The starting design is a 78-residue minibinder that lays a beta sheet across a mostly helical surface of its target, a VOC domain-containing protein from Alphaproteobacteria. All structures and outcomes here come from computer prediction, and real binding may differ.

Target sequence: MAEGDKGDIRTDDKVWYENFVENYLPKEQDRIGPGSAPKPEALIHVSIGTDENFEKMVDFYVKFFNCTVTNYRDKRAEGKDGGRACFLSFDDFDHRFALLERRGGKRATGRAGIAHAAFRYRSLKDLVALFRQAKAWGIPLAHSINHGQSTSFYYHDPDGNEIETYIDNFDTPQECTHFKHWFQYRPGLDYDMSAGAFNAENMCKLVDEGYDEKFLRDRDNVIKLKAEGKL

Starting design: MSKVSSLAGKMEFEGKEVYYYIYRKGKYIFAPLLIEGEFYNVSLDLEEDSIFFFRVPEEDRDFVRRVFEEVLRRYLEA

The predicted pose of the binder on its target:
């Protein structure tokens, strides 16, 4: 049975070779320069500047991510220049977020900058539970989509920063990488990425009805369920 | 291990034309392969010393393994 073969597939060796091996990867001369640097061990925390929404931002990050406030400072209460800072964590690290009040600062209106931050959850049940609780708090979903290697629900914080909550659709990073090759780099494949978009309320219903999570994480099943009017 | 992060190329293997890309990511070496128009997707887990076939038909795996092993040899010697 041919699994995962859902788009137009071209077997033209020249197109594959040009699009994947010769044209997709940056050439050596487009890099900063020769040499190498050590790899970081991890991405540890984000620091977010905010102004008029400082209290709303603290409330959002505490509730949405179920964080503990690990440190708080108010420089003006200490007789110094500056604003407030709130440090938050949802695990055993010192902080995962630092919310920094920057009086008079405004979010840039352009599309440049960090597009979003992504947070992994353990299961689709967790993503659905968060979606329901966020809705009850009046935090609207921006959109939800099966990317193939991952299933994601997107939101915005009070300042409009994009937040991705997601799960891996496969049990290993190896499989996720393989799916990306299969899905995104096959010759002649003009794959409609938006086909994986789904209605979050319908996903909630399927989870409640006891559909297997592995079944619901499979992008082919998502597309089929959408065509049947069930997702 | 290999001196390069990735290697791309083409070769003839057992009478078939093969286009390949091969690279290391963490404990894995991945190789997307195009063999006479058919796409194949394999990797080596360096910790388990095992080859993983992603959606490769069972009947093709022996041949694809041999292709991967030659591509891997080129990568490691590059």
């Amino acid at each position: 049975m041919a699994e995962g073969d859902k788009g137009d597939i071209r077997t033209d060796d020249k197109v594959w070779y040009e699009n994947f091996v010769e044209n997709y990867l940056p050439k050596e001369q487009d890099r900063i320069g020769p040499g190498s640097a050590p790899k970081p061990e991890a991405l540890i925390h984000v620091s977010i500047g905010t102004d008029e929404n400082f209290e709303k931002m603290v409330d959002f990050y505490v509730k949405f991510f179920n964080c503990t406030v690990t440190n708080y400072r108010d420089k003006r209460a200490e007789g110094k220049d500056g604003g407030r800072a709130c440090f938050l964590s949802f695990d055993d690290f010192d902080h995962r977020f630092a919310l920094l009040e920057r009086r008079g600062g405004k979010r840039a209106t352009g599309r440049a900058g960090i597009a979003h931050a992504a947070f992994r959850y353990r299961s689709l049940k967790d993503l659905v539970a968060l979606f329901r609780q966020a809705k009850a708090w009046g935090i609207p979903l921006a959109h939800s989509i099966n990317h193939g290697q991952s299933t994601s629900f997107y939101y915005h914080d009070p300042d409009g920063n994009e937040i991705e909550t997601y799960i891996d659709n496969f049990d290993t990073p190896q499989e996720c990488t393989h799916f990306k090759h299969w899905f995104q780099y096959r010759p002649g494949l003009d794959y409609d990425m938006s086909a994986g978009a789904f209605n979050a309320e319908n996903m909630c219903k399927l989870v409640d009805e006891g559909y297997d999570e592995k079944f619901l994480r499979d992008r082919d099943n998502v597309i089929k369920l959408k065509a049947e009017g069930k997702l | 291990m290999s001196k390069v992060s990735s290697l791309a190329g083409k070769m003839e293997f057992e009478g078939k034309e093969v286009y390949y890309y091969i690279y290391r990511k963490g404990k894995y070496i991945f190789a997307p392969l195009l063999i006479e128009g058919e796409f194949y997707n394999v990797s080596l887990d360096l910790e388990e010393d095992s080859i993983f076939f992603f959606r490769v038909p069972e009947e093709d795996r022996d041949f694809v393994r041999r292709v991967f092993e030659e591509v891997l040899r080129r990568y490691l010697e590059a």

On one side, the binder's Ala8, Tyr19 and Tyr21 rest against the target helix bearing Tyr17, Phe20 and Val21. On the other, binder Phe30, Phe39, Phe52, Phe54 and Arg55 surround the helix bearing His178, Phe179, His181 and Trp182, while binder Tyr23, Lys25, Asn41 and Ser43 form hydrogen bonds to it. Each round makes one or more swaps in the binder and is compared with the reference, the best design so far.

Q: What happens when Glu36 is changed to Gln?

A: Predicted affinity is about the same. Neither side chain at this loop position holds a lasting contact with the target, which probably explains why removing the charge matters little. The starting design remains the reference.

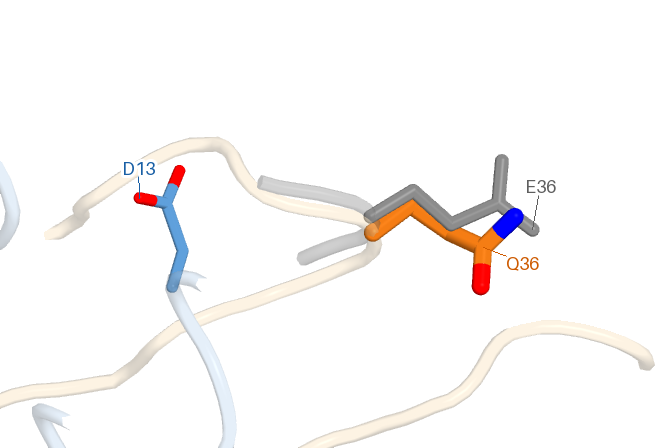
Glu36 to Gln near target Asp13, with the old side chain in gray, the new one in orange and target residues in blue. Here and below, any dashes link polar atoms that lie close in one sampled model; the text follows the consensus of the predictions, so the two can differ.

Q: What does Asn41 to Ser do?

A: It increases predicted affinity. Asn41, on the fourth strand, presses against target His178 and His181 and hydrogen bonds to both, including the backbone of His178. Serine gives up the packing and the backbone bond but still bonds to both histidines. A short hydroxyl side chain may satisfy them with less crowding. This design becomes the reference.

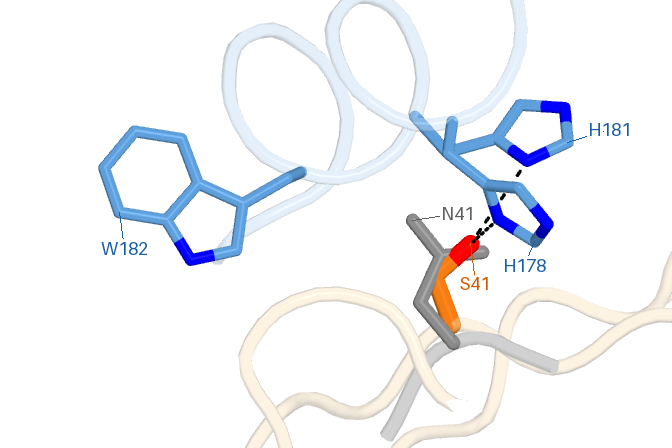
Asn41 to Ser, with target His178, His181 and Trp182.

Q: How does the design respond to Leu7 to Met, Tyr28 to Trp, Phe39 to Leu and Arg55 to Val together?

A: Predicted affinity decreases. Position 7 stays off the interface, and Trp28 adds target Pro173 to its existing contact with Gln174. Leu39, however, loses target His181, while Val55 loses Phe179 and only grazes Trp182. The binder also moves on the target. Thinner coverage of this helix is a plausible cause, though no single swap can be blamed, and none is kept.

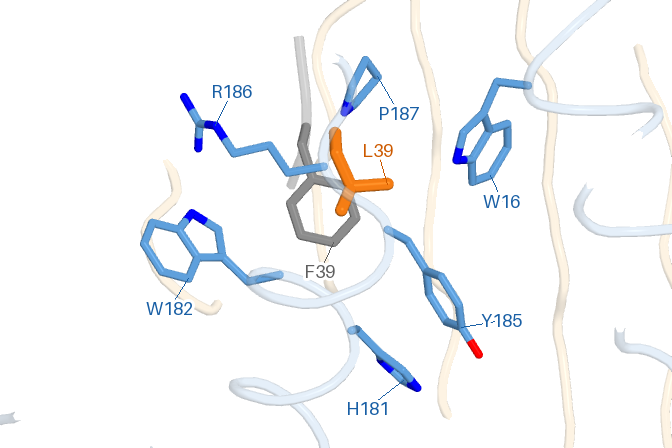
Phe39 to Leu, with target Trp16, His181, Trp182, Tyr185, Arg186 and Pro187.

Q: What about combining Tyr19 to Asp, Leu34 to Phe, Phe54 to Tyr and Arg55 to Phe?

A: There is a large decrease in predicted affinity, and the binder can no longer be placed reliably. In the reference, Tyr19 and Leu34 both touch target Tyr17, while Phe54 and Arg55 both lie against Phe179 and Trp182. The swaps alter both sides of the interface at once, so their effects cannot be separated. The reference stands.

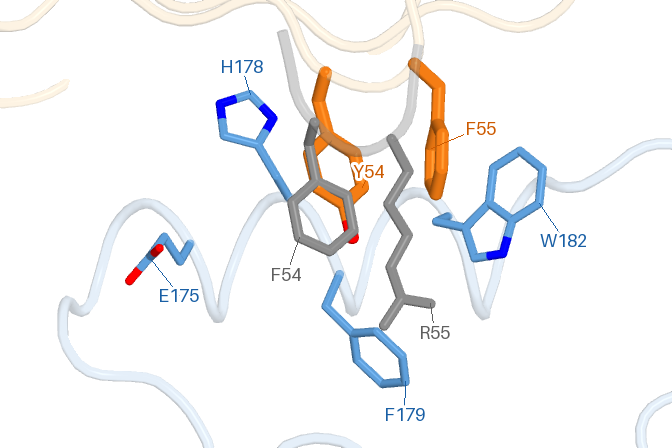
Phe54 to Tyr and Arg55 to Phe, with target Glu175, His178, Phe179 and Trp182.

Q: Where does Ala8 to Phe lead?

A: To essentially unchanged predicted affinity. On the first strand, Ala8 touches target Val21, and the larger ring reaches Tyr17 as well. Meanwhile, the backbone of binder Pro32 loses its hydrogen bond to that tyrosine. The gain and loss may cancel, and alanine stays.

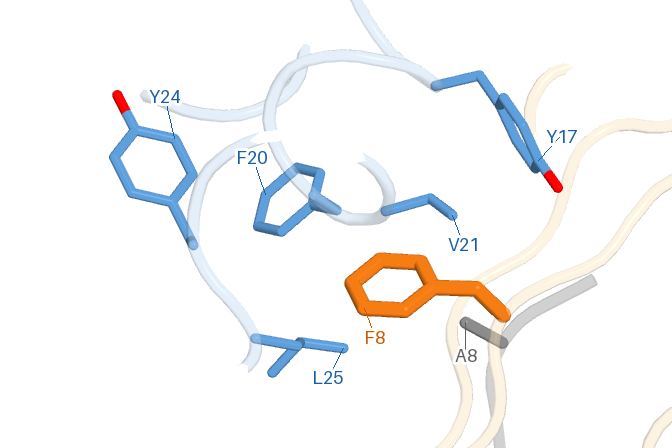
Ala8 to Phe, with target Tyr17, Phe20, Val21, Tyr24 and Leu25.

Q: What is the effect of Ser41 to Val?

A: Predicted affinity decreases sharply, and no dependable binding arrangement emerges. Valine is branched and has no hydroxyl, so its side chain cannot reproduce serine's hydrogen bonds to target His178 and His181. Since asparagine also makes such bonds, the site appears to need a polar partner for the histidines. Serine is retained.

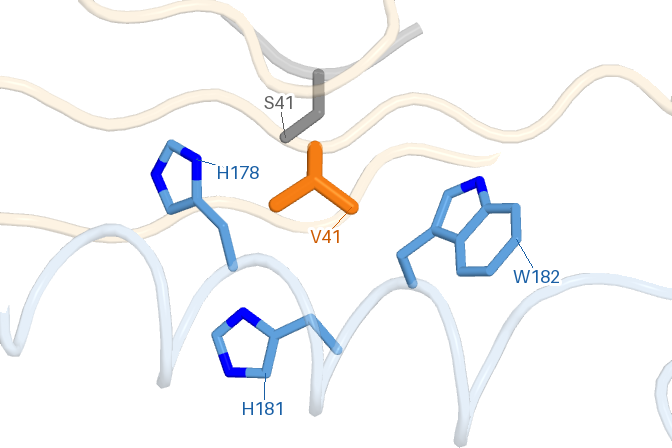
Ser41 to Val, with target His178, His181 and Trp182.

Q: How does Phe54 to Lys fare?

A: The decrease in predicted affinity is large, with the binder's position left uncertain. From its loop, Phe54 nestles among target His178, Phe179 and Trp182. A flexible, charged lysine is probably a poor substitute for a flat nonpolar ring in this aromatic cluster. The swap is dropped.

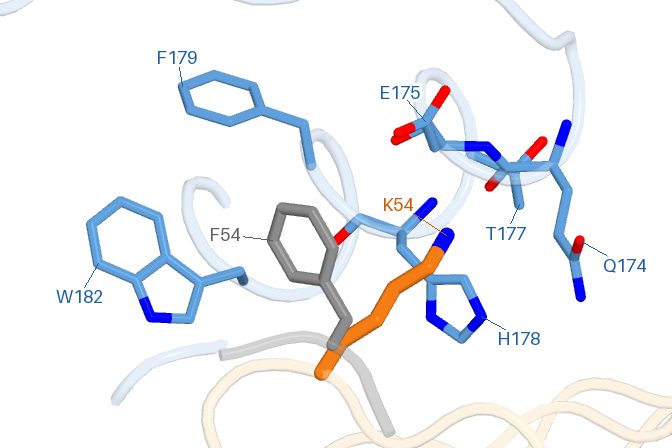
Phe54 to Lys, laid onto the reference pose, with target His178, Phe179 and Trp182 among the residues drawn.

Q: What follows from Tyr20 to Met, Tyr21 to Met, Ser41 to Tyr and Arg55 to Ile?

A: Predicted affinity decreases steeply, and the model finds no convincing placement. In the reference, binder Tyr20 brushes target Tyr17 and Val21, Tyr21 meets Phe20, and Arg55 covers Phe179 and Trp182. Putting a bulky tyrosine where serine bonds to the histidines is a reasonable suspect, but this round does not isolate it. Nothing carries forward.

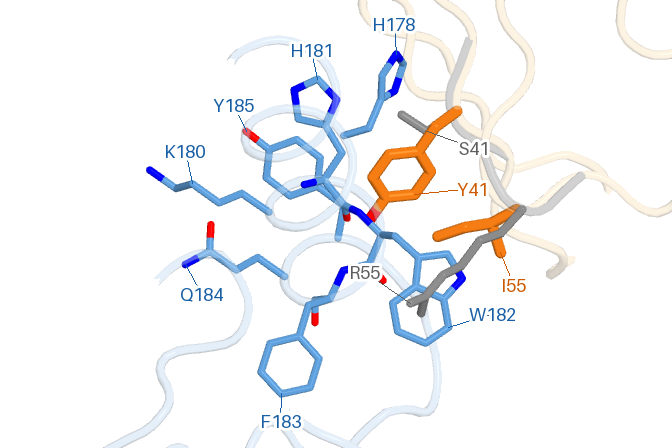
Ser41 to Tyr and Arg55 to Ile, laid onto the reference pose, with target residues including His178, His181 and Trp182.

Q: And Phe39 to Trp paired with Phe54 to Arg?

A: Predicted affinity again decreases greatly, leaving no trustworthy complex to inspect. Phe39, on the fourth strand, sits against target His181, Trp182, Tyr185 and Arg186, where a larger ring might not fit. Yet arginine at 54 resembles the lysine tried earlier and could account for the loss by itself. The reference is unchanged.

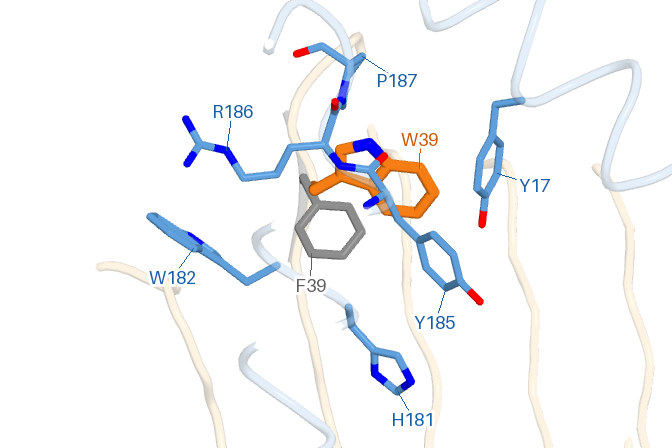
Phe39 to Trp, laid onto the reference pose, with target Tyr17, His181, Trp182, Tyr185, Arg186 and Pro187.

Q: What comes of Pro32 to Ile?

A: A large increase in predicted affinity. Both residues contact target His181 and Tyr185 from the third strand, but the binder settles differently. The backbone bond from position 32 to target Tyr17 disappears, as does Ala8's contact with Val21. In exchange, the backbones of binder Gly9 and Glu36 bond to target Tyr17 and Asp13 respectively, and Leu34 reaches Trp16.

Proline lacks the backbone NH used in strand pairing, whereas isoleucine suits beta strands well. The benefit may therefore come from a more regular sheet that seats better. This is the new reference.

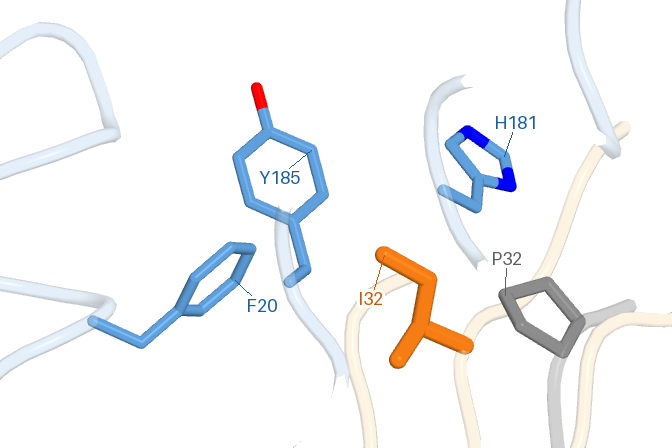
Pro32 to Ile, with target Phe20, His181 and Tyr185.

Q: What changes with Lys10 to Glu and Lys25 to Gln?

A: Predicted affinity increases. Lys10 has no persistent target contact, while Glu10 lightly touches target Lys14 and Tyr17. Gln25 preserves the hydrogen bond to target Thr177. A negative charge near Lys14 may help, but the contacts change little and the credit cannot be divided. Both swaps enter the reference.

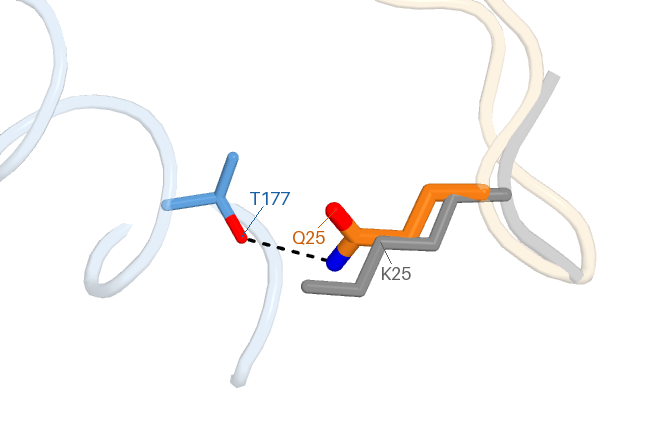
Lys25 to Gln, with target Thr177.

Q: How does Tyr19 to Gln compare?

A: It decreases predicted affinity. From the second strand, the tyrosine spans target Asp13, Lys14 and Tyr17, whereas glutamine reaches only Tyr17. Backbone hydrogen bonds also vanish, from binder Gly9 to target Tyr17 and from binder Glu36 and Gly37 to target Asp13. The broad ring seems to steady this whole side of the interface, and it stays.

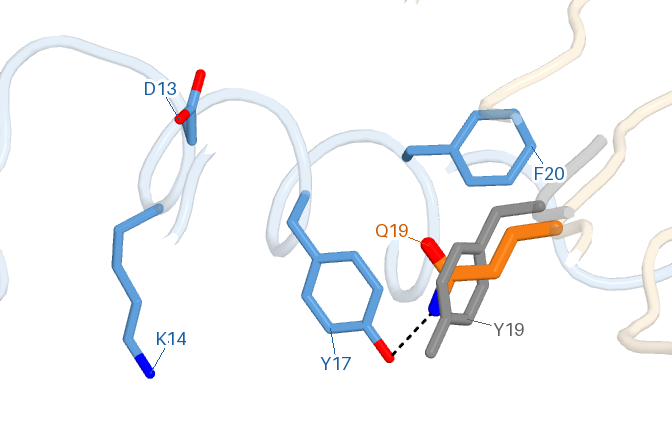
Tyr19 to Gln, with target Asp13, Lys14, Tyr17 and Phe20.

Q: What results from Ser5 to Gln, Ile35 to Val, Glu48 to Lys and Val56 to Ile?

A: The set increases predicted affinity. Gln5 comes just within reach of target Arg31, Gly33 and Gly35, where serine had no regular contact. Position 35 still skims target Asp13, and loop positions 48 and 56 remain off the interface. These faint contacts do not explain the gain. All four swaps join the reference.

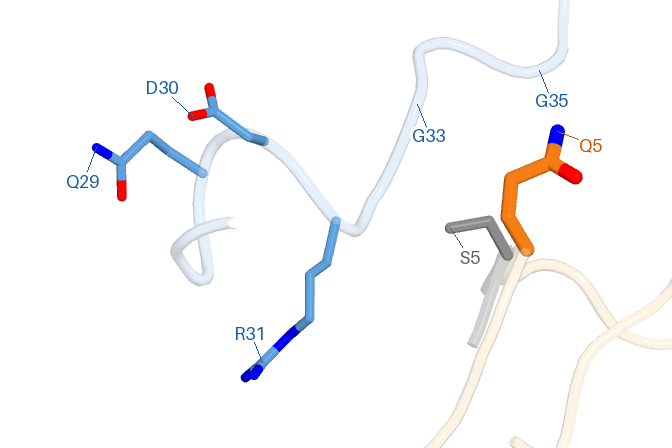
Ser5 to Gln, with target Gln29, Asp30, Arg31, Gly33 and Gly35.

Q: What does the model make of Phe54 to Leu?

A: Predicted affinity decreases by a wide margin. Leucine still meets target His178 and Trp182 but misses Phe179, and neighboring binder Arg55 loses Phe179 too. A new contact between binder Ser41 and target His181 does not compensate. Taken with the lysine result, this suggests that the site needs the ring's size and shape as well as its nonpolar character. Phenylalanine remains.

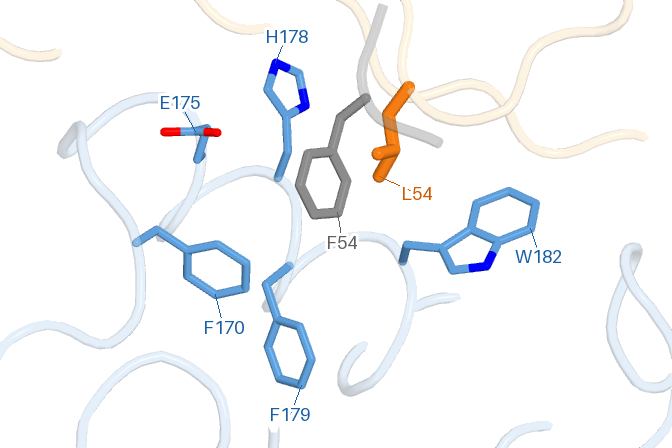
Phe54 to Leu, with target Phe170, Glu175, His178, Phe179 and Trp182.

Q: What happens with Glu36 to Lys?

A: Predicted affinity holds roughly level. The hydrogen bond to target Asp13 comes from the binder's backbone and survives the charge reversal. As with glutamine earlier, the side chain seems to matter little. The reference keeps glutamate.

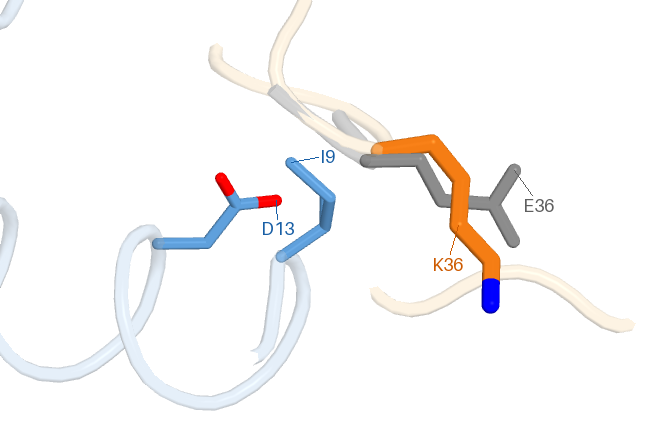
Glu36 to Lys, with target Ile9 and Asp13.

Q: And next door, Val35 to His?

A: No clear change appears in predicted affinity. Either residue makes only glancing contact with target Asp13, so this third-strand position probably contributes little directly. Valine stays.

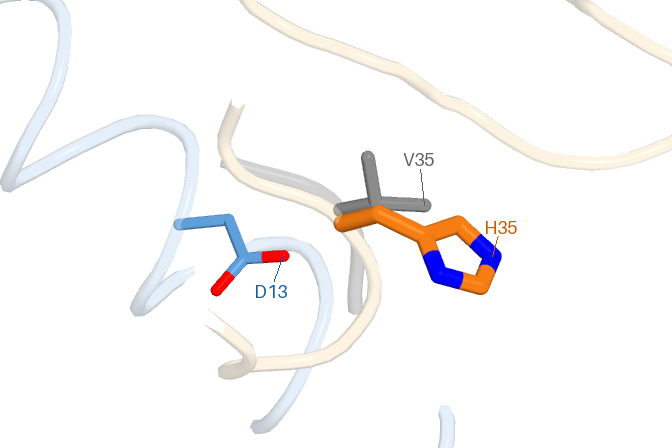
Val35 to His, with target Asp13.

Q: How do Glu10 to Trp, Phe30 to Asn, Val35 to Asn and Arg55 to Met fare together?

A: They bring a large decrease in predicted affinity. Phe30, on the third strand, stretches across target Gln174, Thr177, His178 and His181, but asparagine retains only His178. Binder Gln25 loses its bond to Thr177, Met55 lets go of Phe179, and Trp10 loses glutamate's light contacts. Position 35 behaves as before. Uncovering the histidine-bearing helix probably costs the most, though the swaps are not tested separately. All are discarded.

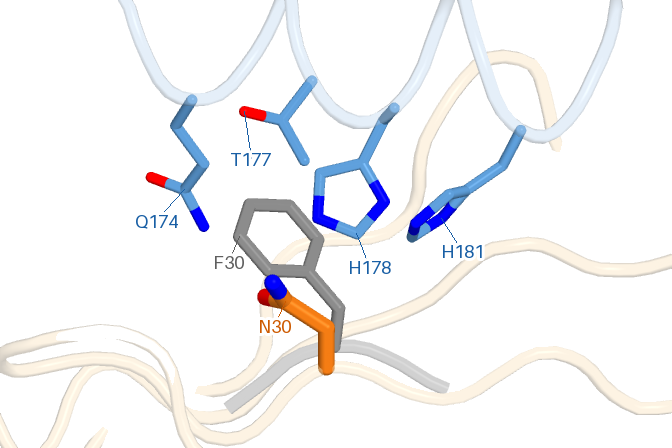
Phe30 to Asn, with target Gln174, Thr177, His178 and His181.

Q: What about Ala8 to Gly, Gly9 to Ala, Glu10 to Ser and Phe30 to Leu?

A: Here predicted affinity decreases. Gly8 has less contact with target Tyr17 than alanine does, Ala9 keeps the backbone bond to it, and Ser10 falls out of contact. Leu30 holds target Thr177, His178 and His181 but loses Gln174, while binder Gln25 gains packing against Thr177. Several small losses may add up, and the reference stands.

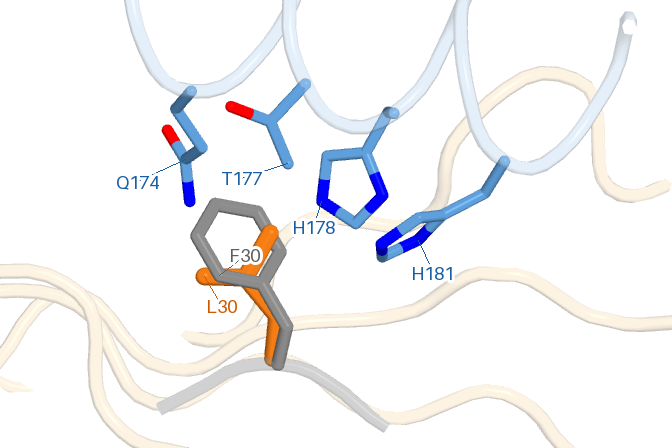
Phe30 to Leu, with target Gln174, Thr177, His178 and His181.

The best design overall carries Ser5 to Gln, Lys10 to Glu, Lys25 to Gln, Pro32 to Ile, Ile35 to Val, Asn41 to Ser, Glu48 to Lys and Val56 to Ile. Its predicted affinity is far above that of the start, and its interface is modelled with confidence, including a salt bridge between binder Glu17 and target Arg10.

Final design: MSKVQSLAGEMEFEGKEVYYYIYRQGKYIFAILLVEGEFYSVSLDLEKDSIFFFRIPEEDRDFVRRVFEEVLRRYLEA

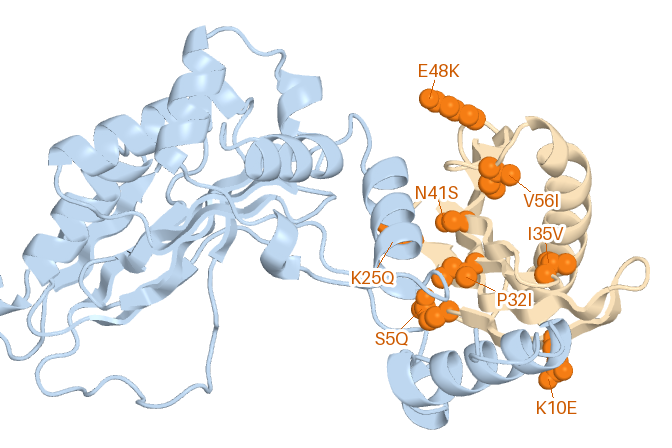
The final complex, with the target in pale blue, the binder in pale orange and the side chains that differ from the start as orange spheres.

Against this target, the predictions favor a sheet that grips both helical patches. At the histidine-bearing helix, they favor phenylalanine at binder position 54 among target His178, Phe179 and Trp182, a small hydrogen-bonding serine at 41, and strand-friendly isoleucine at 32. Binder Tyr23, Gln25 and Ser43 supply further hydrogen bonds. Phe30, Phe39 and Arg55 also look worth keeping, although they are only ever changed alongside other residues.

At the other patch, the predictions favor a broad tyrosine at binder position 19, which appears to support backbone bonds to target Asp13 and Tyr17. Binder positions 35 and 36 tolerate the alternatives tried, and extra bulk at 8 brings no gain. The choices to avoid are proline at 32, a nonpolar side chain such as valine at 41, and giving up the aromatic ring at 19 or 54.